How can a small protein grip a surface that mixes greasy helical patches, an open β-strand and scattered charges? Nonpolar side chains need covering, backbone groups need hydrogen-bond partners, and charges need water or a counter-charge. That is the problem posed by this site on an NAD(P)/FAD-dependent oxidoreductase from an Ignavibacteriales bacterium.

The target sequence, possibly one domain of the protein: MKNDYDIIVVGAGPAGSMAARFAAEQGVSVLMLEKDRDVGYPVRCGEAISKAGVEEFIPSDDKWIAAKISKFSFNAPDGSEAIIDFGDAGYVLERRIFDYELARTAAEAGAEILTRAYVNGLLFDEGRVSGVKYEINGEQKEVKAKVVIAADGVESRVGRWAGLRNTH

The starting design, an 88-residue minibinder: AIVIEIRPERDEDEITITVDIKDGDDIKEYTVKADVDEDGKAAANAFLKKIEEDADDDDDDGLNLPILLKIIKKEIQMEFLLAGGFGN

The predicted pose of the binder on its target:
């Protein structure tokens, strides 16, 4: 593994994976760091997603489709209800498998992915962010970057450390 | 390094995505909004035009504005897709 990259993505959820994929497709060096052993862990409720929308990123695949959504209820102003069957309008996702498959597309594009890599701080050079610190296998590591993408979810620790927000 | 954070938020009918971009001491924050029943492409494109208008011409080694905008666009589109899903 190199000690510097053009782009570091912190977090391997769907948005982070797509940032890493499309960056790697531009020919720049990308490292994506995920704290958990498995992308998509722990278990969560299924999410509903547009079929047309998801197919802009990845082909539909029964491996991550938990259910297909085809019927909608519409309420008219007069209080009547209509149920319309659109066929395959959307999907309920198996998020573990979905997140993993999106991360796989990032790796296929050339991004390096490192799991069990807990980002626990930023590096600074003359007051400017220069990379991240992370712990893996009980060892503290450092990696430099030209761009750091904070995709670490609701915790938003990278943004806080970078000074994007005062206390949260 | 440039630090980028994208944070989605949804209320009843609208998805709001906050984009923070920090370049040294310079912090810029943008808000992108779309209805929950839209795929967000038009909102993402309008937002990218705004970033281009605000951007200084500051070339970093091998990382230029078009590459960063493409990455941000795809990240925003995925956030709109997940936040706006059916039955959410």
């Amino acid at each position: 593994m190199k000690n510097d990259y053009d782009i570091i993505v912190v977090g391997a959820g769907p948005a982070g994976s797509m940032a890493a994929r499309f960056a790697a497709e531009q020919g720049v060096s990308v490292l994506m760091l995920e704290k958990d052993r498995d992308v998509g862990y722990p278990v969560r409720c299924g999410e509903a997603i547009s079929k047309a929308g998801v197919e802009e990123f990845i082909p539909s695949d029964d491996k991550w489709i938990a259910a297909k959504i085809s019927k909608f209820s519409f309420n008219a102003p007069d209080g009547s209800e209509a149920i319309i069957d659109f066929g395959d309008a959307g999907y309920v996702l198996e998020r573990r498998i979905f997140d993993y498959e999106l991360a796989r597309t990032a790796a296929e594009a050339g991004a390096e992915i490192l799991t069990r890599a807990y980002v626990n701080g930023l590096l600074f050079d003359e007051g400017r962010v220069s990379g991240v610190k992370y712990e893996i296998n009980g060892e503290q590591k450092e990696v430099k970057a030209k761009v750091v993408i904070a995709a670490d979810g609701v915790e938003s620790r990278v943004g806080r450390w970078a000074g994007l927000r005062n206390t949260h | 390094a440039i630090v980028i954070e994208i944070r989605p938020e949804r209320d009843e009918d609208e998805i709001t995505i906050t984009v923070d971009i920090k370049d040294g001491d310079d912090i810029k924050e943008y808000t992108v909004k779309a209805d929950v029943d839209e795929d967000g492409k038009a909102a993402a494109n309008a937002f990218l035009k705004k970033i281009e208008e605000d951007a200084d011409d500051d070339d970093d080694d091998g990382l230029n504005l078009p590459i960063l905008l493409k990455i941000i666009k795809k990240e925003i589109q995925m956030e709109f897709l997940l936040a706006g899903g059916f039955g959410n």

All structures and outcomes here are computed predictions, and none has been measured in an experiment.

The binder's first strand pairs with the target strand around V148, while its second helix lies across target helices bearing A15, A19 and F57. Each trial edits the best design so far, and edits carry forward only when they improve on it. Residues belong to the binder unless marked as the target's.

Problem 1. What follows from E5A and R7Q in the first strand, with L81F in the second helix?

Solution. Predicted binding is about unchanged, so the starting design stays. A5 gives up a salt bridge to target R165 and a hydrogen bond to target S156. In exchange, like-charge pairings with target D152 and R165 disappear, and Q7 hydrogen-bonds to the backbone of target V154. F81 covers the same patch as leucine. Gains and losses may cancel.

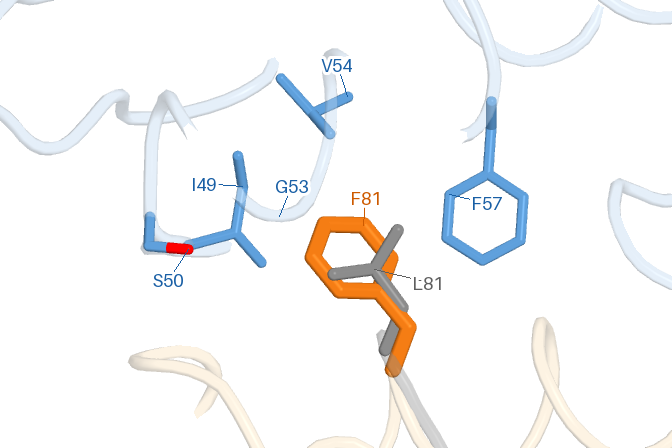
L81F beside target I49, G53, V54 and F57, with the old side chain gray, the new one orange and target residues blue. The close-ups each come from a single predicted structure, whose polar contacts are dashed; the text goes by what most predictions agree on, which may be fewer bonds.

Problem 2. How does the binder fare with E5Q in the first strand and M78K and L82V in the second helix?

Solution. It is expected to be a far weaker binder. Beforehand, M78 nestles among target P14, A15, M18, F57 and L102, and L82 rests on target P14. The edited binder cannot be placed reliably, so its contacts are unknown. Burying lysine's charge in that nonpolar patch is a plausible cause, though not an isolated one.

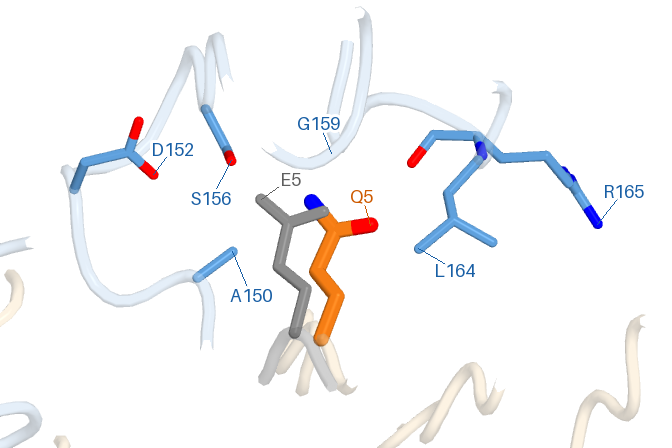
E5Q near target A150, D152, S156 and R165.

Problem 3. What does I72L, in the second helix, do alone?

Solution. It is predicted to strengthen binding and is carried forward. Neither side chain keeps in contact with the target. Elsewhere, F86 gains target A48 and L68 leaves target V147. These contacts do not explain the gain, though leucine may suit the helix better than β-branched isoleucine.

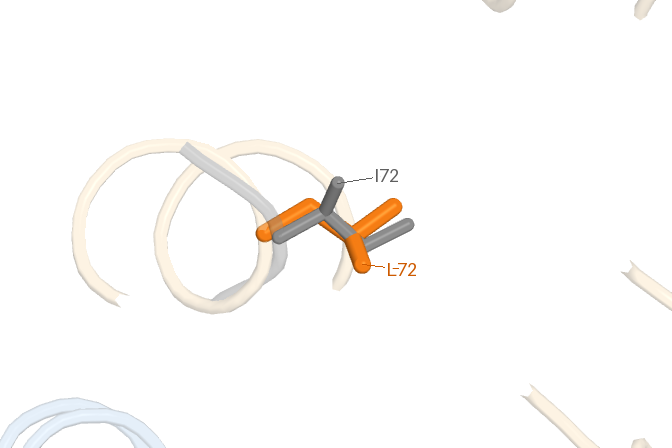
I72L, with no target residue near enough to be drawn.

Problem 4. What about K41L in the first helix, with I67L and I71S in the second?

Solution. The calculation disfavors them. L41 cannot keep lysine's salt bridge to target E56, while L67 retains target Q26 and adds target V28. I71 lies against target A19 and A23; serine still touches the latter and hydrogen-bonds to the former's backbone. That bond may be poor compensation for less nonpolar bulk and a lost charge pair.

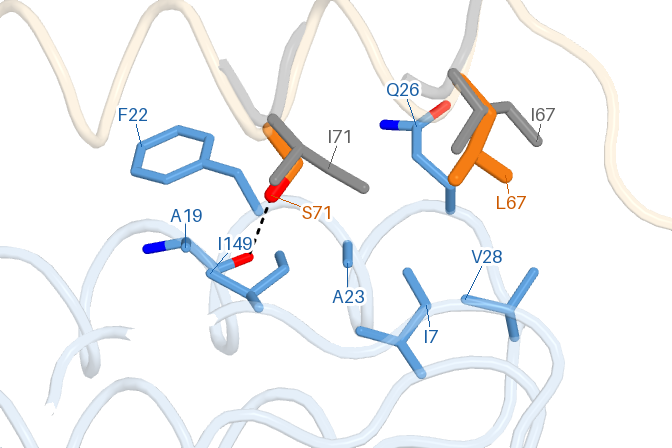
I71S and I67L near target A19, A23, Q26 and V28.

Problem 5. How do D23A in the second strand and E75R and E79F in the second helix affect the complex?

Solution. They are predicted to destabilize it. A23 loses the salt bridge to target R128. R75 keeps target A15 but leaves target A19, reaching the target's I149, A151 and A150 backbone. F79 touches target A15, as glutamate does. The missing bridge or a confined arginine could account for the decline.

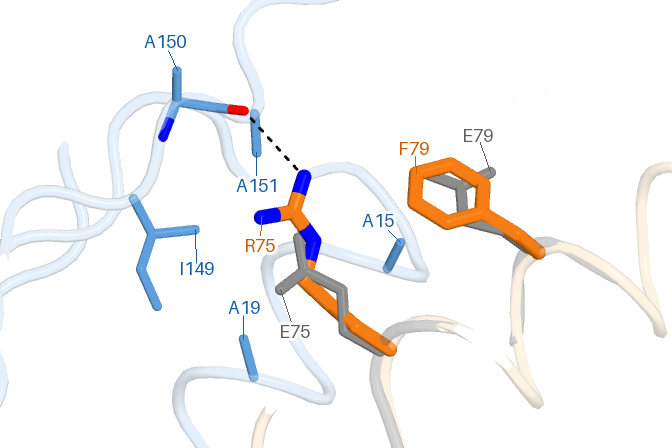
E75R and E79F beside target A15, A19, I149, A150 and A151.

Problem 6. What comes of I4M in the first strand, L63I in a loop and I67T in the second helix?

Solution. This design is predicted to bind more weakly. M4 preserves the backbone hydrogen bonds to target V148 and A150 and adds contact with target I149. I63 still meets target I7 and V147, and T67 still meets target Q26. With so much retained, the contacts offer no clear explanation.

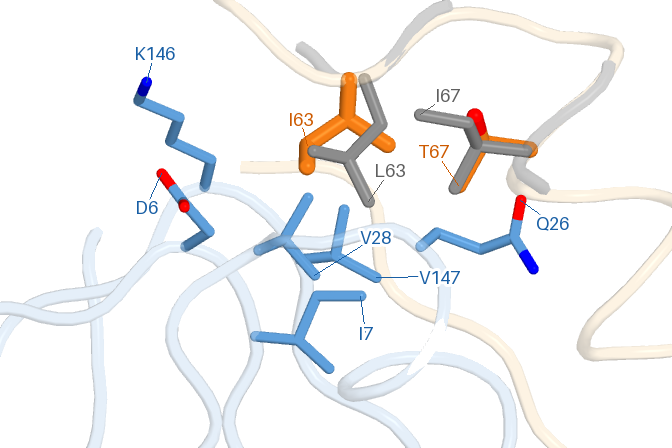
L63I and I67T near target D6, I7, Q26 and V147.

Problem 7. What happens when L81F is made by itself?

Solution. The edit is predicted to weaken binding. Both side chains contact target I49, G53, V54 and F57, but nearby M78 now loses target L102. The rigid ring finds no new partner and may nudge the helix. In the first trial, the accompanying edits or the different background may have masked this cost.

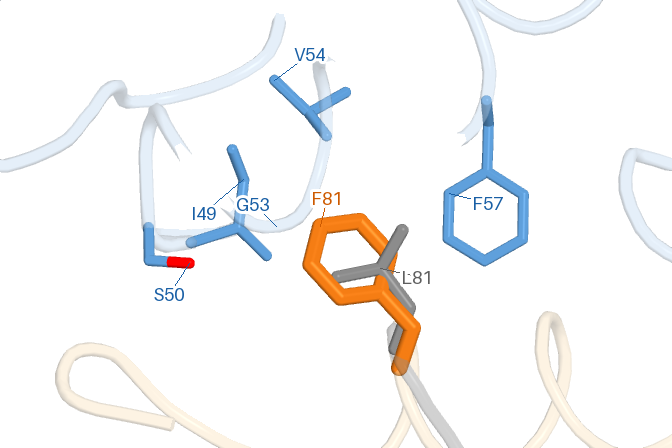
L81F among target I49, S50, G53, V54 and F57.

Problem 8. How does V3A in the first strand combine with I67A and L82I in the second helix?

Solution. The result is expected to be a weaker binder. V3 spans target V129 and A162, whereas alanine reaches only the former. A67 hardly reaches target Q26, and I82 stays on target P14. The strand gains a backbone hydrogen bond at I6 but loses one at A1. Trimming nonpolar side chains probably contributes.

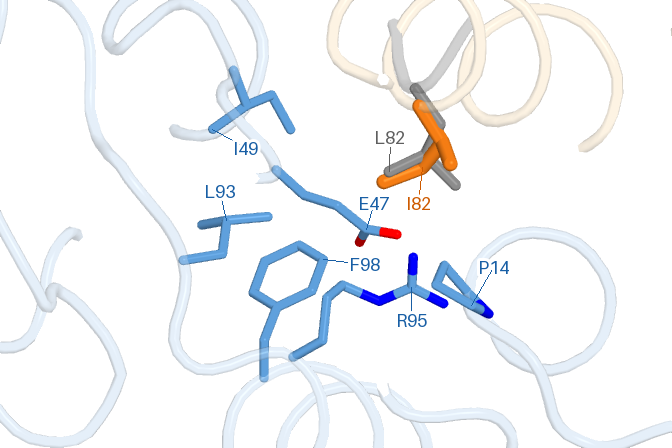
L82I near target P14, I49, R95 and F98.

Problem 9. What is the effect of V3D, the loop edit L63M and the second-helix edit K74L?

Solution. The calculation strongly disfavors the set. D3 loses target A162 and puts a carboxylate against nonpolar target V129, which also loses its backbone hydrogen bond with binder A1. M63 keeps leucine's partners, while L74 holds target F22 but not target F57. Stripping water from aspartate is a likely cost, although the edits are not separated.

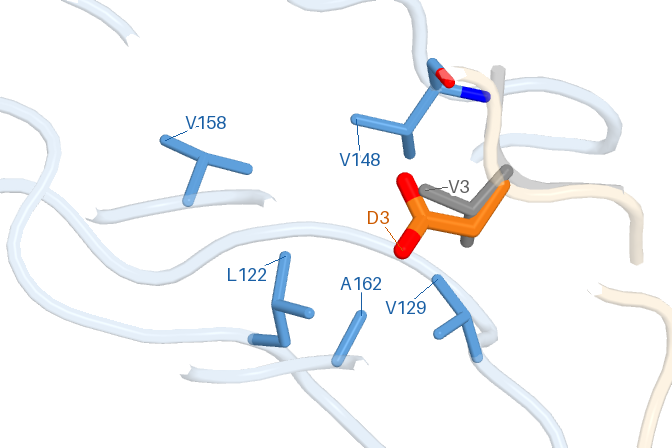
V3D among target L122, V129, V148, V158 and A162.

Problem 10. Where do I4L in the first strand and E75L and E79D in the second helix lead?

Solution. They are predicted to weaken binding greatly. L4 maintains the strand pairing, and L75 keeps target A15 and A19. D79, however, leaves target A15 and sits near the like charge of target D152, while M78 loses target M18 and L102. Repulsion may be unsettling the helix.

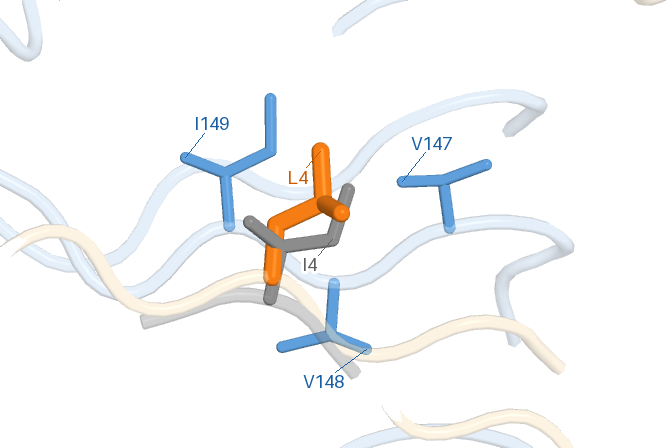
I4L beside target V147, V148 and I149.

Problem 11. What does D23L do together with the loop edits L63F and G85L?

Solution. The calculation shows no real preference, and the edits are dropped. L23 forfeits the salt bridge to target R128, and L85 finds no lasting partner. F63 keeps target I7 and V147 and extends to target V28 and K146, which may offset the lost bridge.

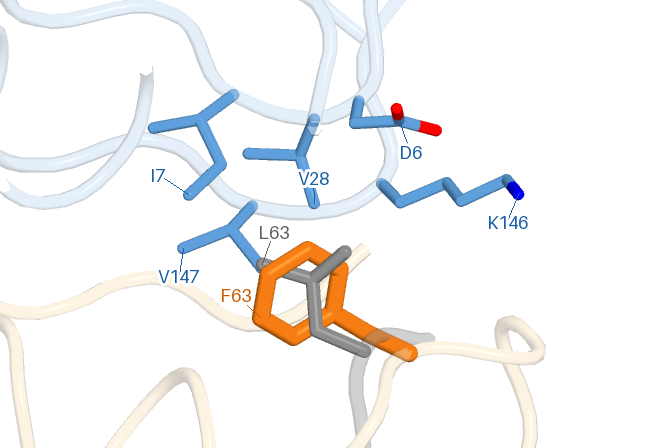
L63F near target I7, V28, K146 and V147.

Problem 12. How about E5D and I6L in the first strand, with F86W in the final loop?

Solution. Binding is expected to stay much the same. The shorter D5 keeps target A150 but loses both the attractions to target S156 and R165 and the repulsion from target D152. Position 6 only grazes the target either way. W86 exchanges target A48 and G90 for target F72, apparently a fairly even trade.

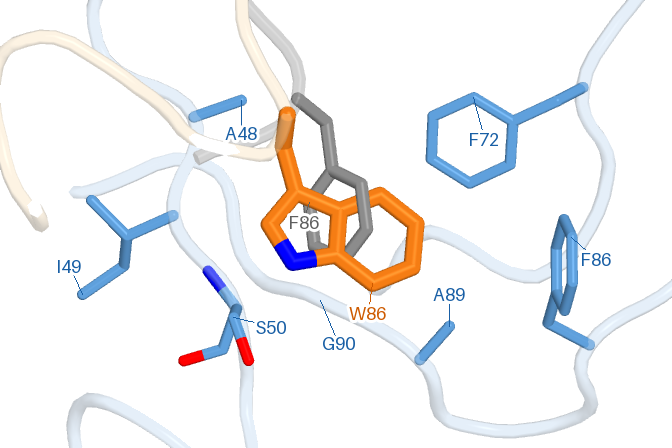
Binder F86W near target A48, S50, F72, A89 and G90.

Problem 13. What follows from the loop edits D57P and L63E, plus E75A?

Solution. The complex is predicted to be less stable. Position 57 remains off the interface. E63 abandons target I7 and V147, nonpolar residues that offer a carboxylate little, and A75 keeps target A15 but falls short of target A19. Either loss of packing could matter.

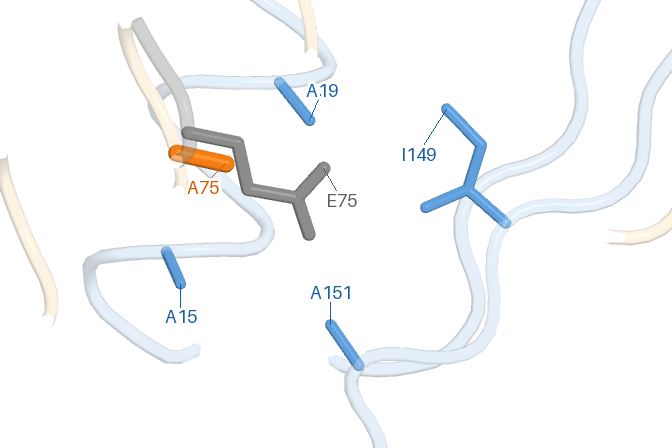
E75A beside target A15, A19, I149 and A151.

Problem 14. How does the design respond to L82M in the second helix, with G62P and G87H in loops?

Solution. It is predicted to bind more tightly and becomes the best design so far. Where leucine meets only target P14, the longer, flexible methionine also reaches target R95 and F98. P62 just brushes target K146, and H87 has no steady partner. Methionine's reach is the most visible explanation, though proline may also help by stiffening its loop.

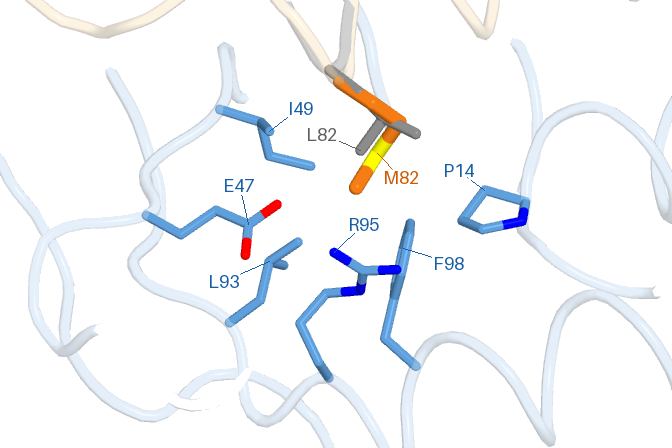
L82M among target P14, L93, R95 and F98.

Problem 15. What do E5K and R7K in the first strand bring, alongside L63F?

Solution. Predicted binding holds level, so they are not kept. K5 lies against target A150 and S156, without glutamate's salt bridge or its repulsion. K7 moves away from the like-charged target R165, and F63 adds target D6 and K146. Again, rearranging these charges seems to yield no net benefit.

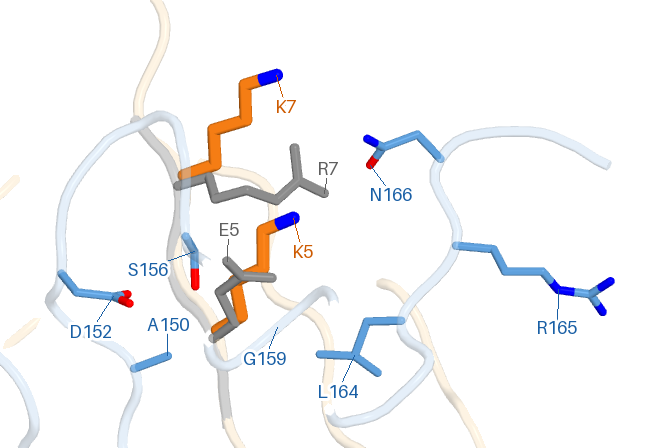
E5K and R7K near target A150, D152, S156 and R165.

Problem 16. What results from D11E in the first strand, F47I in the first helix and Q77E in the second?

Solution. The calculation favors them, and all are carried forward. Positions 11 and 47 stay clear of the target. E77 gives up contact with target F57 and approaches the like charge of target E56, which looks unhelpful, while H87 gains contact with target E47. The edited residues' own contacts do not explain the improvement.

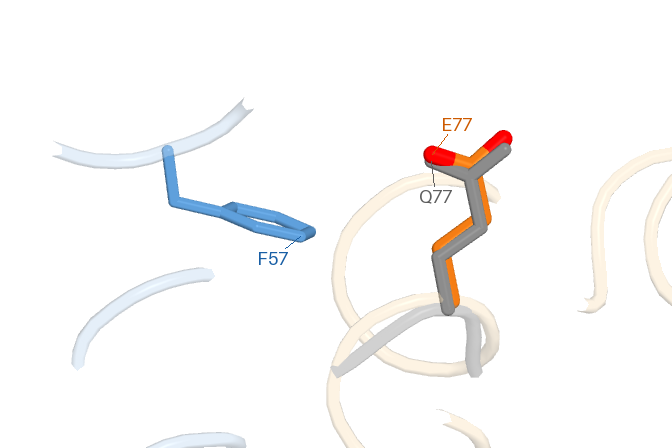
Q77E beside target F57.

Problem 17. How do I4V, I71V and F86I play out across strand, helix and final loop?

Solution. They leave predicted binding about where it is. V4 retains the strand pairing, and V71 still covers target A19 and A23. I86 keeps a backbone hydrogen bond to target A48 while its side chain moves from target F72 to target I84. Preserved backbone bonds and nonpolar character may explain the tolerance.

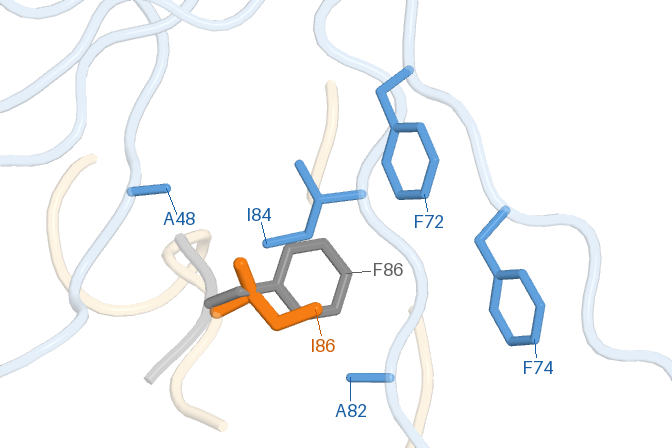
F86I near target A48, F72 and I84.

Problem 18. What if I71V comes with the loop edits E38K and N64F?

Solution. The design is expected to be neither a stronger nor a weaker binder, and it is not kept. K38 stays off the interface, and V71 keeps isoleucine's partners. F64 newly meets target D6, I7 and V147, but L63 lets go of the last two, so one nonpolar residue seems simply to replace its neighbour.

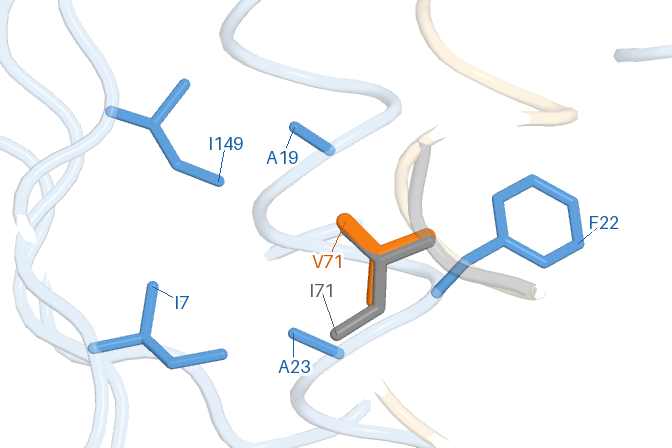
I71V near target A19, F22 and A23.

The best design overall comes from trial 16 and carries D11E, F47I, G62P, I72L, Q77E, L82M and G87H. Its interface is modelled with confidence, and it is predicted to bind far more tightly than the start.

Its sequence: AIVIEIRPEREEDEITITVDIKDGDDIKEYTVKADVDEDGKAAANAILKKIEEDADDDDDDPLNLPILLKILKKEIEMEFLMAGGFHN

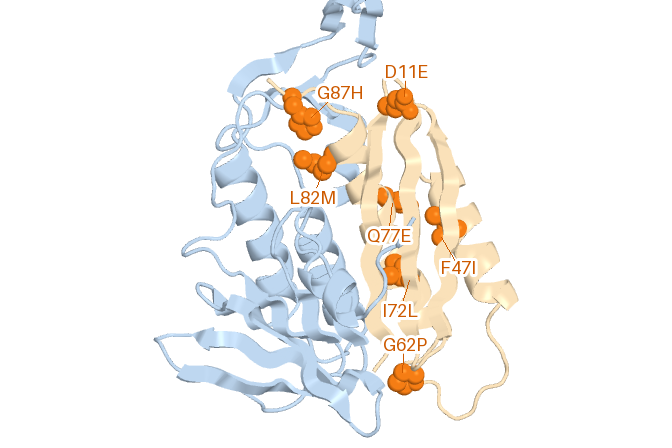
The final complex, with the target pale blue, the binder pale orange and side chains that differ from the start as orange spheres.

What, then, does this target want? The predictions favor a strand that pairs through the backbone of positions 2 and 4 with target K146, V148 and A150, with valine at position 3 against target V129 and A162. They also favor a helix with a largely nonpolar face: isoleucine or valine at 71, methionine at 78, leucine rather than phenylalanine at 81, and probably methionine at 82, reaching target R95 and F98. Leucine at 72 helps without touching the target. A nonpolar loop residue should cover target I7 and V147, while positions 5, 7 and 86 appear more forgiving.

The predictions disfavor designs that put charge at 3, 63 or 78, shrink 67, place serine at 71, or replace E75 and E79. Each of those warnings rests on edits made in groups, so the share of any single edit remains an inference.